Mutating a nanobody against a helix-turn-helix protein

The surface this nanobody covers spans strands near both ends of the target chain, along with neighboring helices and loops, and mixes aromatic, aliphatic and charged side chains. The target is a helix-turn-helix domain protein from Gloeothece verrucosa. Every structure and outcome here is a prediction, and none rests on a binding measurement.

Target sequence: MLLPIMTKDLRFICNLKQILEEKNLNQSELHRKSGVSMTTIRNLTSGAILERIDRGSTAKLLEALDCSFDQLYKIEWLEIED

Starting nanobody: EVQLQASGGGLVQPGGSLRLSCAASGITGSIDLMSWYRQAPGKQREVVATIFASGSTKYQDSVEGRFTISRDMAKNTVYLQMNSLKPEDTAVYFCNALAFDENIEFYWGQGTQVTVSS

Folding the sequences together gives this model.
Amino acid sequence: MLLPIMTKDLRFICNLKQILEEKNLNQSELHRKSGVSMTTIRNLTSGAILERIDRGSTAKLLEALDCSFDQLYKIEWLEIED
Amino acid sequence: EVQLQASGGGLVQPGGSLRLSCAASGITGSIDLMSWYRQAPGKQREVVATIFASGSTKYQDSVEGRFTISRDMAKNTVYLQMNSLKPEDTAVYFCNALAFDENIEFYWGQGTQVTVSS
């Protein structure tokens, strides 16, 4: 049986889905309030693990949601199987 | 343009120590965290130690207690004090920074070779 080769790397995990639920906002309302595209909002609410994040969209989301960077994004050491 | 330069590598006997440093230049925004990675021959690059803007630190289990990450905020410089070195610590060591400039993304430095051999 092959053992997986595991490495660790830093990734962003977006907490947008939980924030929307807590604030009772849907994606369309966030789009209108923030100006961030529906495609971006959909991707960020899907549980995507990100290697980079866009400064412009992040600033708009933080303002619209009245939250901090640390509330919106969590930076994790993740084990990446090769 | 953001540039990171790691230095301080070398050849050392088991049980020895080295101190790596990495200076960041060309930063137009702020640096949120800095990390050291290493890549051993034939393996993927992996994170070894991270220091956050808060000053909190995180270490890979295999180096905790032996390695210490620190930084000088005024110089945008991160250090890795490596003590009690073992042959399995042999790798190219890279520094990395999360910078808030045009984008929010990780920037990489050139590596410095650390060789631990009797």
């Amino acid at each position: 049986m092959l053992l997986p080769i595991m490495t660790k790397d830093l990734r962003f995990i977006c907490n947008l889905k939980q924030i929307l639920e807590e604030k009772n906002l849907n994606q369309s309302e966030l789009h209108r309030k923030s100006g961030v595209s529906m495609t971006t909002i959909r991707n960020l609410t899907s549980g995507a693990i990100l290697e980079r994040i866009d400064r412009g969209s992040t600033a708009k989301l933080l303002e619209a949601l009245d939250c901090s960077f640390d509330q919106l994004y969590k930076i994790e050491w993740l084990e990446i199987e090769d | 343009e953001v540039q990171l330069q790691a230095s301080g590598g070398g050849l050392v006997q088991p049980g020895g120590s080295l101190r790596l440093s990495c200076a960041a230049s060309g930063i137009t925004g702020s640096i949120d965290l800095m990390s050291w990675y290493r890549q051993a021959p034939g393996k993927q690059r992996e994170v070894v130690a991270t220091i956050f803007a808060s000053g909190s630190t995180k270490y890979q289990d295999s180096v905790e207690g032996r390695f210490t990450i620190s930084r000088d905020m005024a110089k945008n410089t991160v250090y890795l004090q490596m003590n009690s070195l073992k042959p399995e610590d042999t790798a190219v060591y890279f520094c990395n920074a999360l910078a808030f400039d045009e984008n929010i993304e990780f920037y990489w430095g050139q590596g410095t070779q650390v060789t631990v051999s009797s």

Residues are numbered sequentially along each chain, without an antibody numbering scheme. At the start, the binder's framework lies along target Thr7 to Leu10 and joins CDR2 around target Trp77. CDR1 touches target Ile75, while CDR3 covers target Phe12, Ile53, Thr58 and Phe69. Each design mutates the running best, initially this nanobody, and is compared with it.

Q: What happens when CDR3 phenylalanine 100 is changed to leucine?

A: The design ranks lower. Phe100 rests against target Phe69, and with leucine the model cannot place the binder reliably. The smaller side chain may supply too little nonpolar surface in this setting.

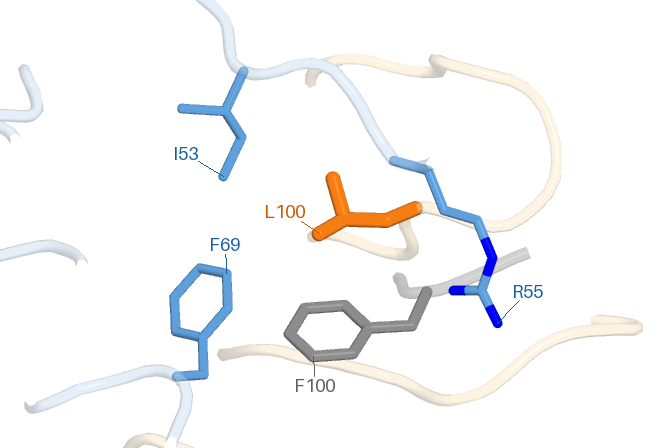
Phenylalanine 100 to leucine near target Ile53, Arg55 and Phe69, with the old side chain gray, the new one orange and target residues blue. Here and below, any dashes link polar atoms that lie close in one sampled model; the description keeps to bonds found in a majority of the models.

Q: How does isoleucine 104 to leucine, also in CDR3, fare?

A: It ranks worse. Ile104 touches target Ile53, Thr58 and Phe69 and makes a backbone hydrogen bond with Ile53. The mutant has no dependable placement, so moving the side chain's branch point may disturb this fit.

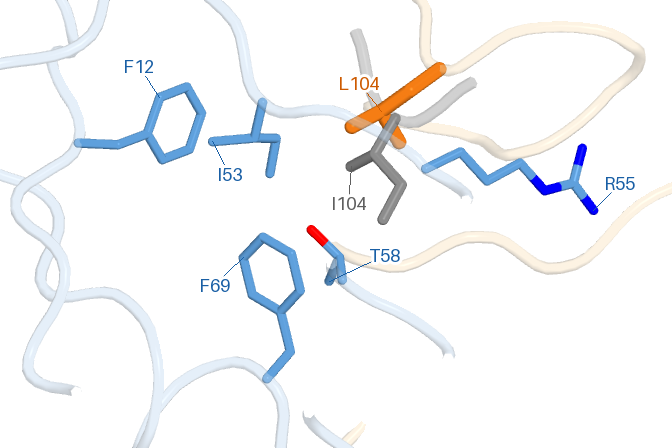
Isoleucine 104 to leucine near target Ile53, Thr58 and Phe69.

Q: What if phenylalanine 52 to tyrosine in CDR2 is combined with leucine 98 to phenylalanine and phenylalanine 100 to leucine in CDR3?

A: This design is far more likely to bind, by the model, and becomes the running best. Phe52 has no consistent contact, whereas Tyr52 hydrogen-bonds to the backbone of target Ile75. Leu98 reaches only target Phe12, but Phe98 spans Phe12, Phe69 and Ile75, a greasy patch suited to a broad ring. Leu100 keeps the contact with target Phe69. The gain belongs to the trio, which includes a mutation that ranks lower alone.

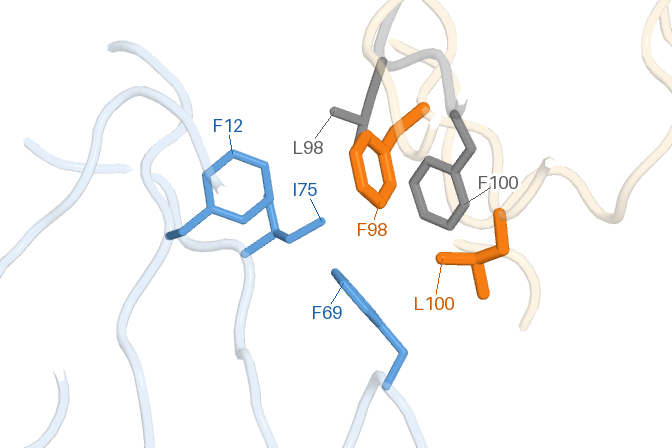
Leucine 98 to phenylalanine and phenylalanine 100 to leucine near target Phe12, Phe69 and Ile75.

Q: What comes of lysine 58 to arginine in CDR2, with leucine 100 to proline and glutamate 102 to methionine in CDR3?

A: The set is predicted to be very harmful. In the running best, Lys58 lies against target Trp77, Leu100 touches target Phe69, and the Glu102 backbone hydrogen-bonds to target Arg55. The mutant's position is uncertain. Proline could distort the loop, but the three effects cannot be separated.

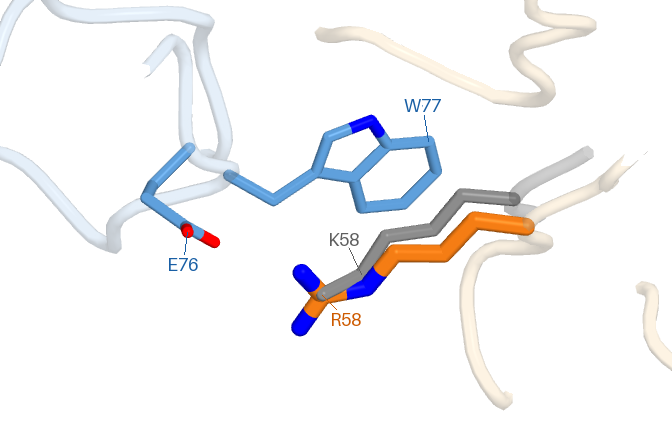
Lysine 58 to arginine near target Glu76 and Trp77.

Q: What is the effect of leucine 33 to valine in CDR1?

A: It is predicted to be harmless, with no clear gain, so Leu33 stays. Both side chains touch target Ile75, suggesting that a shorter hydrophobic group suffices.

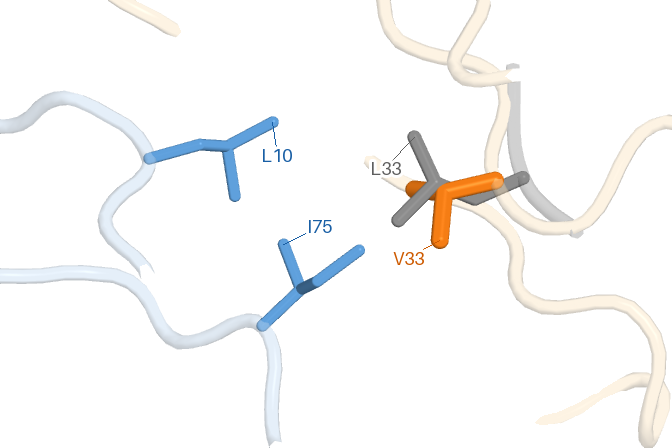
Leucine 33 to valine near target Leu10 and Ile75.

Q: And asparagine 103 to glycine, in CDR3?

A: The mutation is predicted to destabilize the complex. Asn103 hydrogen-bonds to target Arg55, which glycine only grazes. Losing that bond is a plausible cause, and glycine may also loosen the loop.

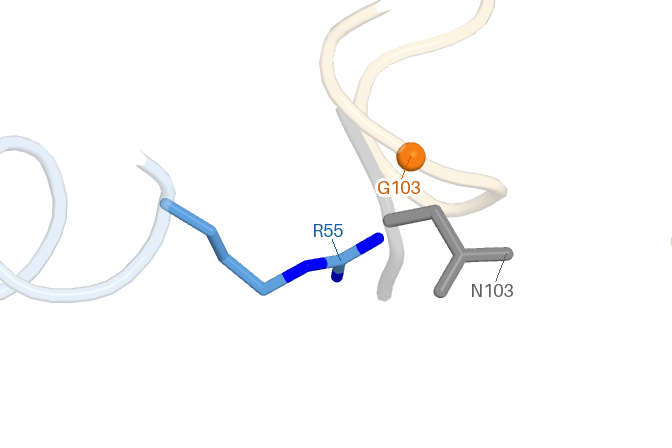
Asparagine 103 to glycine beside target Arg55.

Q: Where does tyrosine 59 to leucine, in CDR2, rank?

A: It ranks higher and is carried forward. Either residue makes only a glancing contact with target Trp77, so the contacts do not explain the gain.

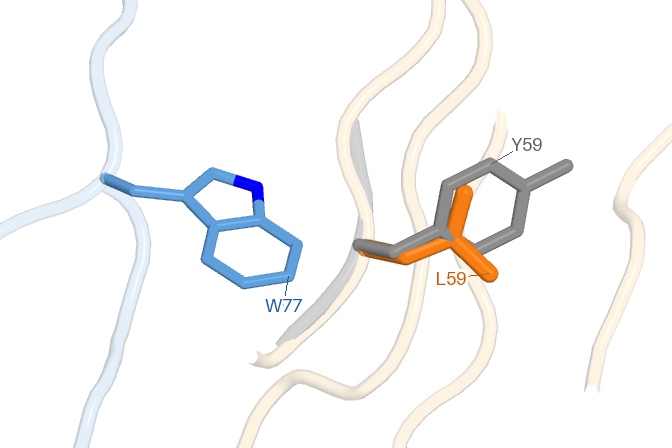
Tyrosine 59 to leucine near target Trp77.

Q: What does changing CDR2 tyrosine 52 to phenylalanine do?

A: The design ranks far worse. Without the hydroxyl, the hydrogen bond to the target Ile75 backbone disappears, and the ring settles against target Phe69, Asp70 and Ile75. The binder shifts: Leu33 trades target Ile75 for Phe12, and Thr50 loses its hydrogen bond to target Trp77. Since only the hydroxyl is removed, it appears to hold the binder in register.

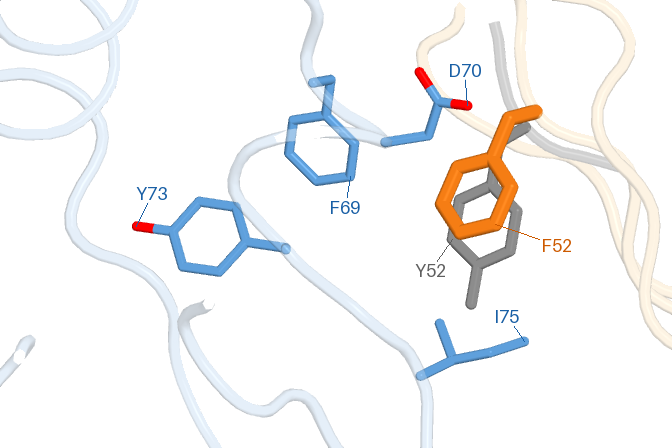
Tyrosine 52 to phenylalanine near target Phe69, Asp70, Tyr73 and Ile75, with the earlier binder overlaid on the new pose.

Q: What about tyrosine 52 to leucine?

A: By the model, this design is much less likely to bind. Leu52 touches target Asp70, a poor partner for a hydrocarbon, and cannot supply the bond to the target Ile75 backbone. Again Leu33 leaves target Ile75 and Thr50 loses its bond to target Trp77, as expected if Tyr52 is an anchor.

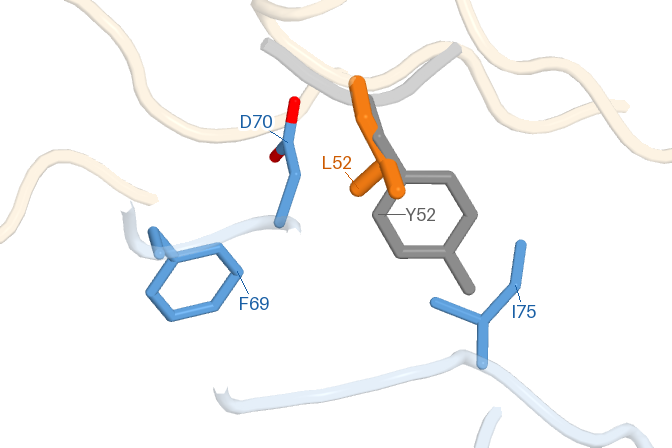
Tyrosine 52 to leucine near target Phe69, Asp70 and Ile75, with the earlier binder overlaid on the new pose.

Q: How does the complex respond to leucine 33 to glutamine in CDR1?

A: The mutation is predicted to destabilize it greatly. Gln33 still touches target Ile75, but Tyr52 and Asn103 lose their hydrogen bonds to the target, despite some added packing elsewhere. Since valine is tolerated, the likely trouble is a polar amide against a nonpolar surface.

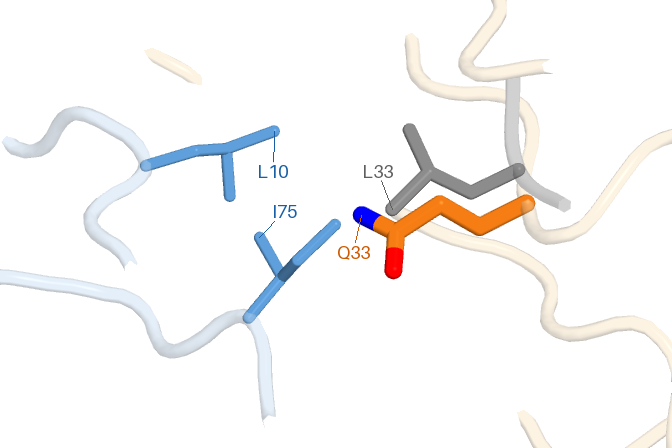
Leucine 33 to glutamine near target Leu10 and Ile75.

Q: What follows from phenylalanine 98 to tyrosine in CDR3?

A: The design ranks far lower. Phe98 sits among target Phe12, Phe69 and Ile75, and with tyrosine the model finds no convincing arrangement. That hydrophobic patch probably offers the hydroxyl neither room nor a partner.

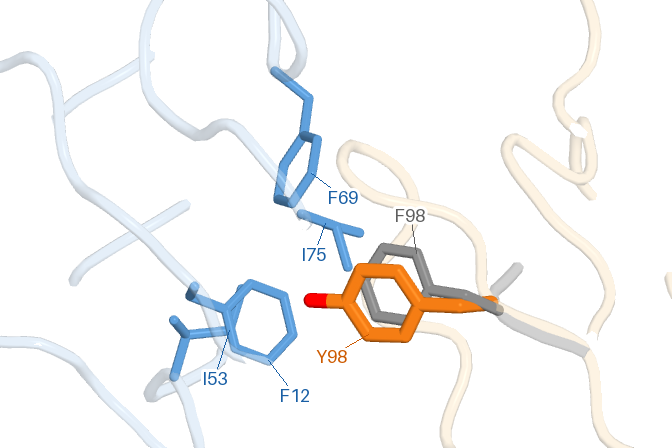
Phenylalanine 98 to tyrosine near target Phe12, Ile53, Phe69 and Ile75, overlaid on the earlier pose.

Q: How does asparagine 103 to aspartate in CDR3 compare?

A: It is predicted to be very harmful. Asn103 hydrogen-bonds to target Arg55, and although aspartate could in principle form a salt bridge there, the binder has no reliable placement. Repulsion from neighboring target Asp54 is one untested explanation.

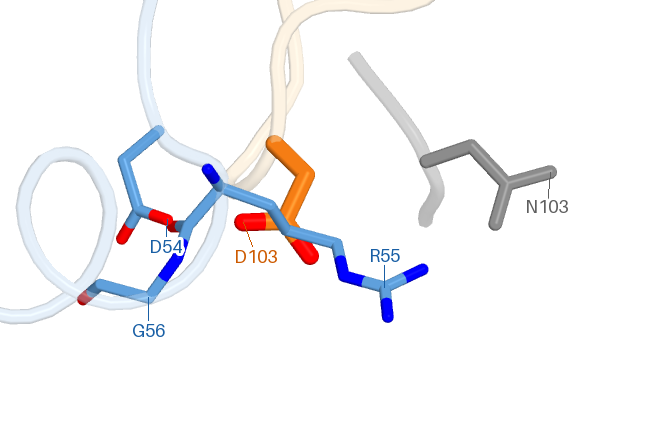
Asparagine 103 to aspartate near target Asp54, Arg55 and Gly56, overlaid on the earlier pose.

Q: What results from aspartate 32 to isoleucine in CDR1, lysine 58 to tyrosine in CDR2 and glutamate 102 to aspartate in CDR3?

A: Together they rank much worse. Beforehand, Asp32 sits near the like charge of target Asp70, Lys58 lies against target Trp77, and Glu102 brushes target Arg55. Removing a repulsion sounds useful, but the mutant's docking is unresolved and no single mutation can be blamed.

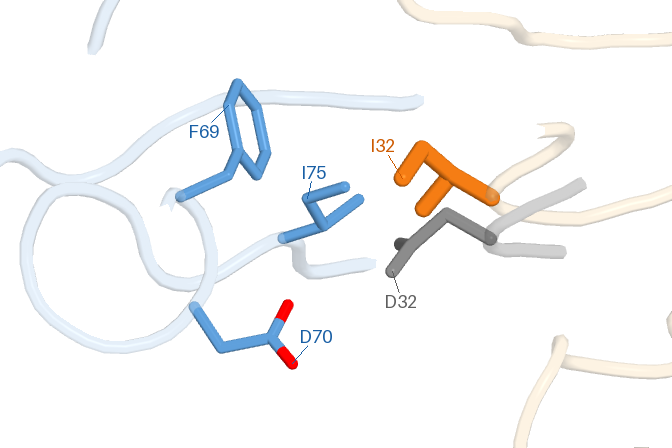
Aspartate 32 to isoleucine near target Phe69, Asp70 and Ile75.

Q: What happens with threonine 50 to tyrosine in CDR2?

A: Binding becomes far less likely, by the model. Thr50 both touches target Trp77 and hydrogen-bonds to it. The mutant cannot be positioned with confidence, perhaps because the large ring crowds a spot suited to a small polar group.

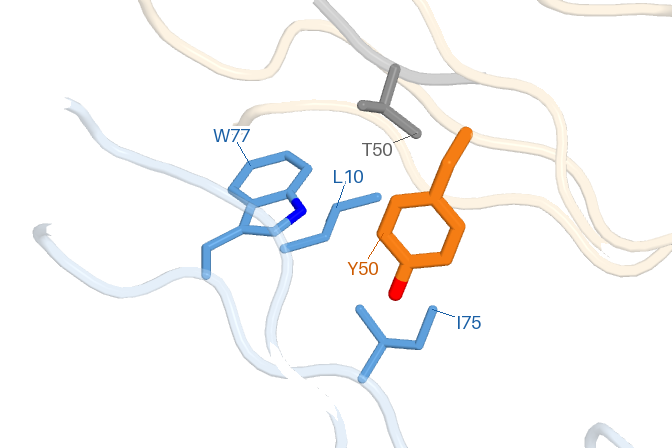
Threonine 50 to tyrosine near target Leu10, Ile75 and Trp77.

Q: Where does CDR2 tyrosine 52 to threonine land?

A: It ranks far lower. Thr52 hydrogen-bonds to target Asp70 instead of the Ile75 backbone, and binder Ser54 joins it. Leu100 gains contacts, but Phe98 loses target Phe12 and Ile75. Taken with phenylalanine and leucine, this suggests that the position needs both a hydroxyl and the reach of tyrosine's ring.

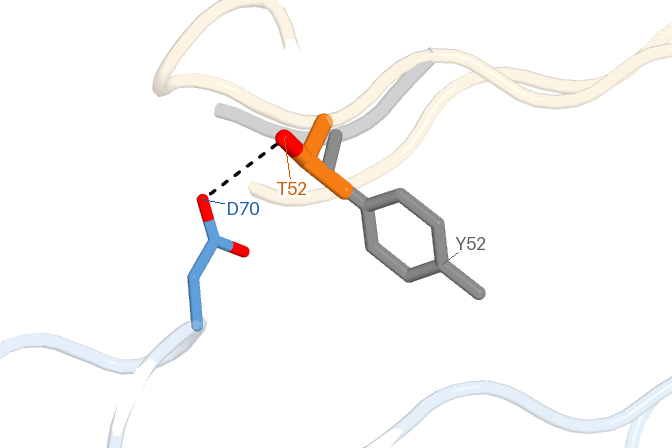
Tyrosine 52 to threonine beside target Asp70, with the earlier binder overlaid on the new pose.

Q: What does aspartate 32 to glutamate do in CDR1?

A: The design ranks about the same, and Asp32 stays. Glutamate keeps a negative charge near target Asp70, so any repulsion presumably persists. Elsewhere, Ile104 exchanges target Phe69 for Ile53.

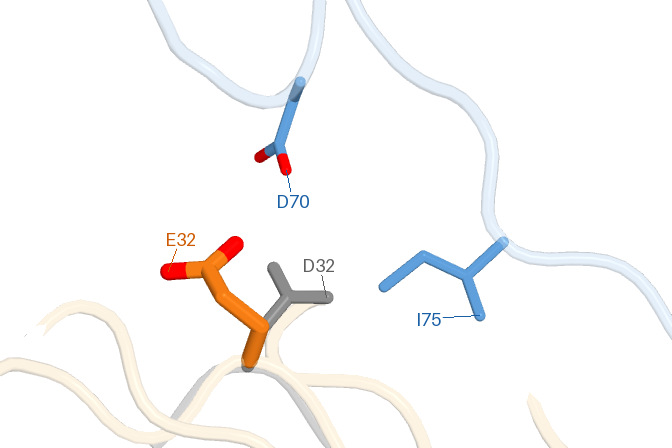
Aspartate 32 to glutamate near target Asp70 and Ile75.

Q: How does CDR3 isoleucine 104 to leucine fare in the current running best?

A: It is predicted to stabilize the complex and is kept. Here Ile104 touches only target Thr58 and Phe69, while Leu104 also reaches target Ile53 and Arg55, apparently filling the space better. The same mutation ranks worse in the starting nanobody, so its value depends on the rest of the binder, perhaps on nearby Phe98 and Leu100.

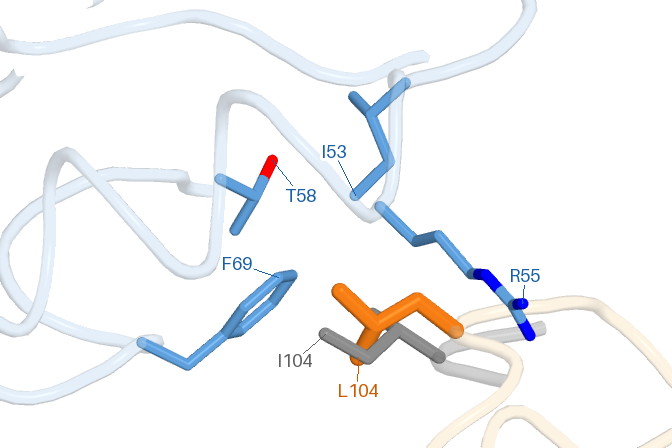
Isoleucine 104 to leucine near target Ile53, Arg55, Thr58 and Phe69.

Q: What if CDR1 aspartate 32 to tyrosine accompanies phenylalanine 98 to leucine and leucine 100 to phenylalanine in CDR3?

A: The combination ranks far worse. Tyr32 replaces the like-charge pairing with a contact to target Phe69, and the Asp101 backbone gains a hydrogen bond to target Arg55. However, Leu98 retains only target Phe12, and Phe100 moves from target Phe69 to Thr58 and Ala59. Poorer coverage of the hydrophobic patch is a plausible cause, though no mutation is isolated.

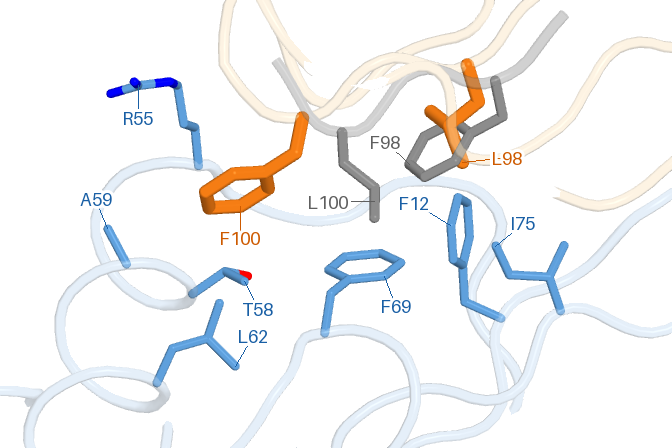
Phenylalanine 98 to leucine and leucine 100 to phenylalanine near target Phe12, Thr58, Ala59, Phe69 and Ile75.

Q: What is the effect of serine 54 to glycine in CDR2?

A: The ranking is essentially unchanged, and Ser54 stays. Neither residue keeps a consistent contact with the target, which fits the neutral result.

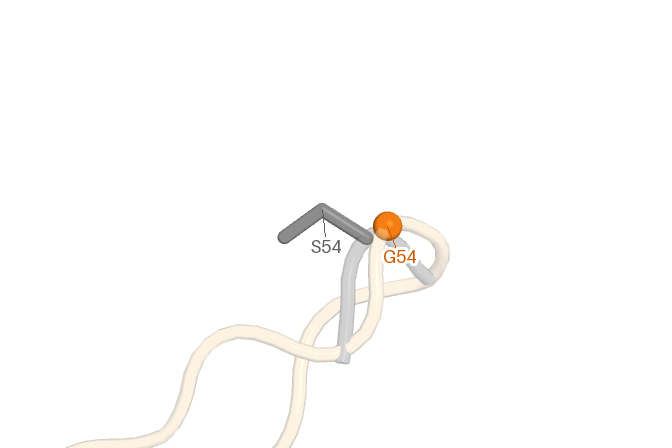
Serine 54 to glycine, with no target residue close enough to draw.

The overall best design carries phenylalanine 52 to tyrosine, tyrosine 59 to leucine, leucine 98 to phenylalanine, phenylalanine 100 to leucine and isoleucine 104 to leucine. It ranks far higher than the start, although its predicted interface has only moderate confidence.

Final nanobody: EVQLQASGGGLVQPGGSLRLSCAASGITGSIDLMSWYRQAPGKQREVVATIYASGSTKLQDSVEGRFTISRDMAKNTVYLQMNSLKPEDTAVYFCNAFALDENLEFYWGQGTQVTVSS

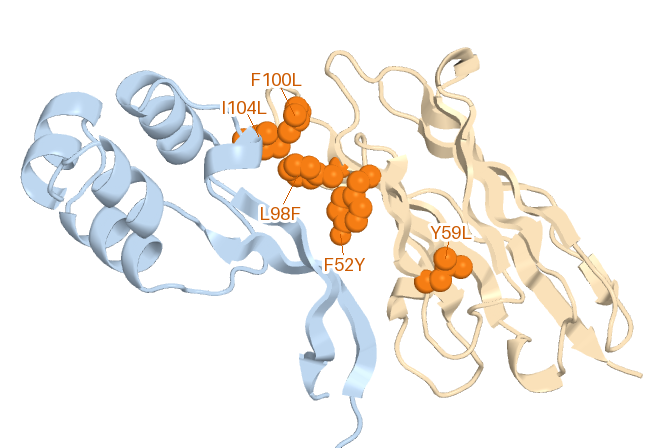
The whole final complex, with the target pale blue, the binder pale orange and side chains that differ from the start as orange spheres.

The predictions favor a binder that covers target Phe12, Phe69 and Ile75 with nonpolar side chains: phenylalanine at 98, supported by Leu100 and Phe106, and leucine or valine at 33. In that setting, leucine at 104 suits target Ile53, Arg55, Thr58 and Phe69. Leucine at 59 is favored for reasons the contacts leave open.

Around this core, the predictions favor specific hydrogen bonds, from binder Tyr52 to the target Ile75 backbone, from a small Thr50 to target Trp77, and from a neutral Asn103 to target Arg55. Framework contacts from Tyr37 and Val47 to target Lys8 and Asp9 persist but are untested. The changes to avoid are added polarity at 33 or 98, a bulky ring at 50, glycine or aspartate at 103, and any replacement at 52 that gives up tyrosine's hydroxyl or its reach.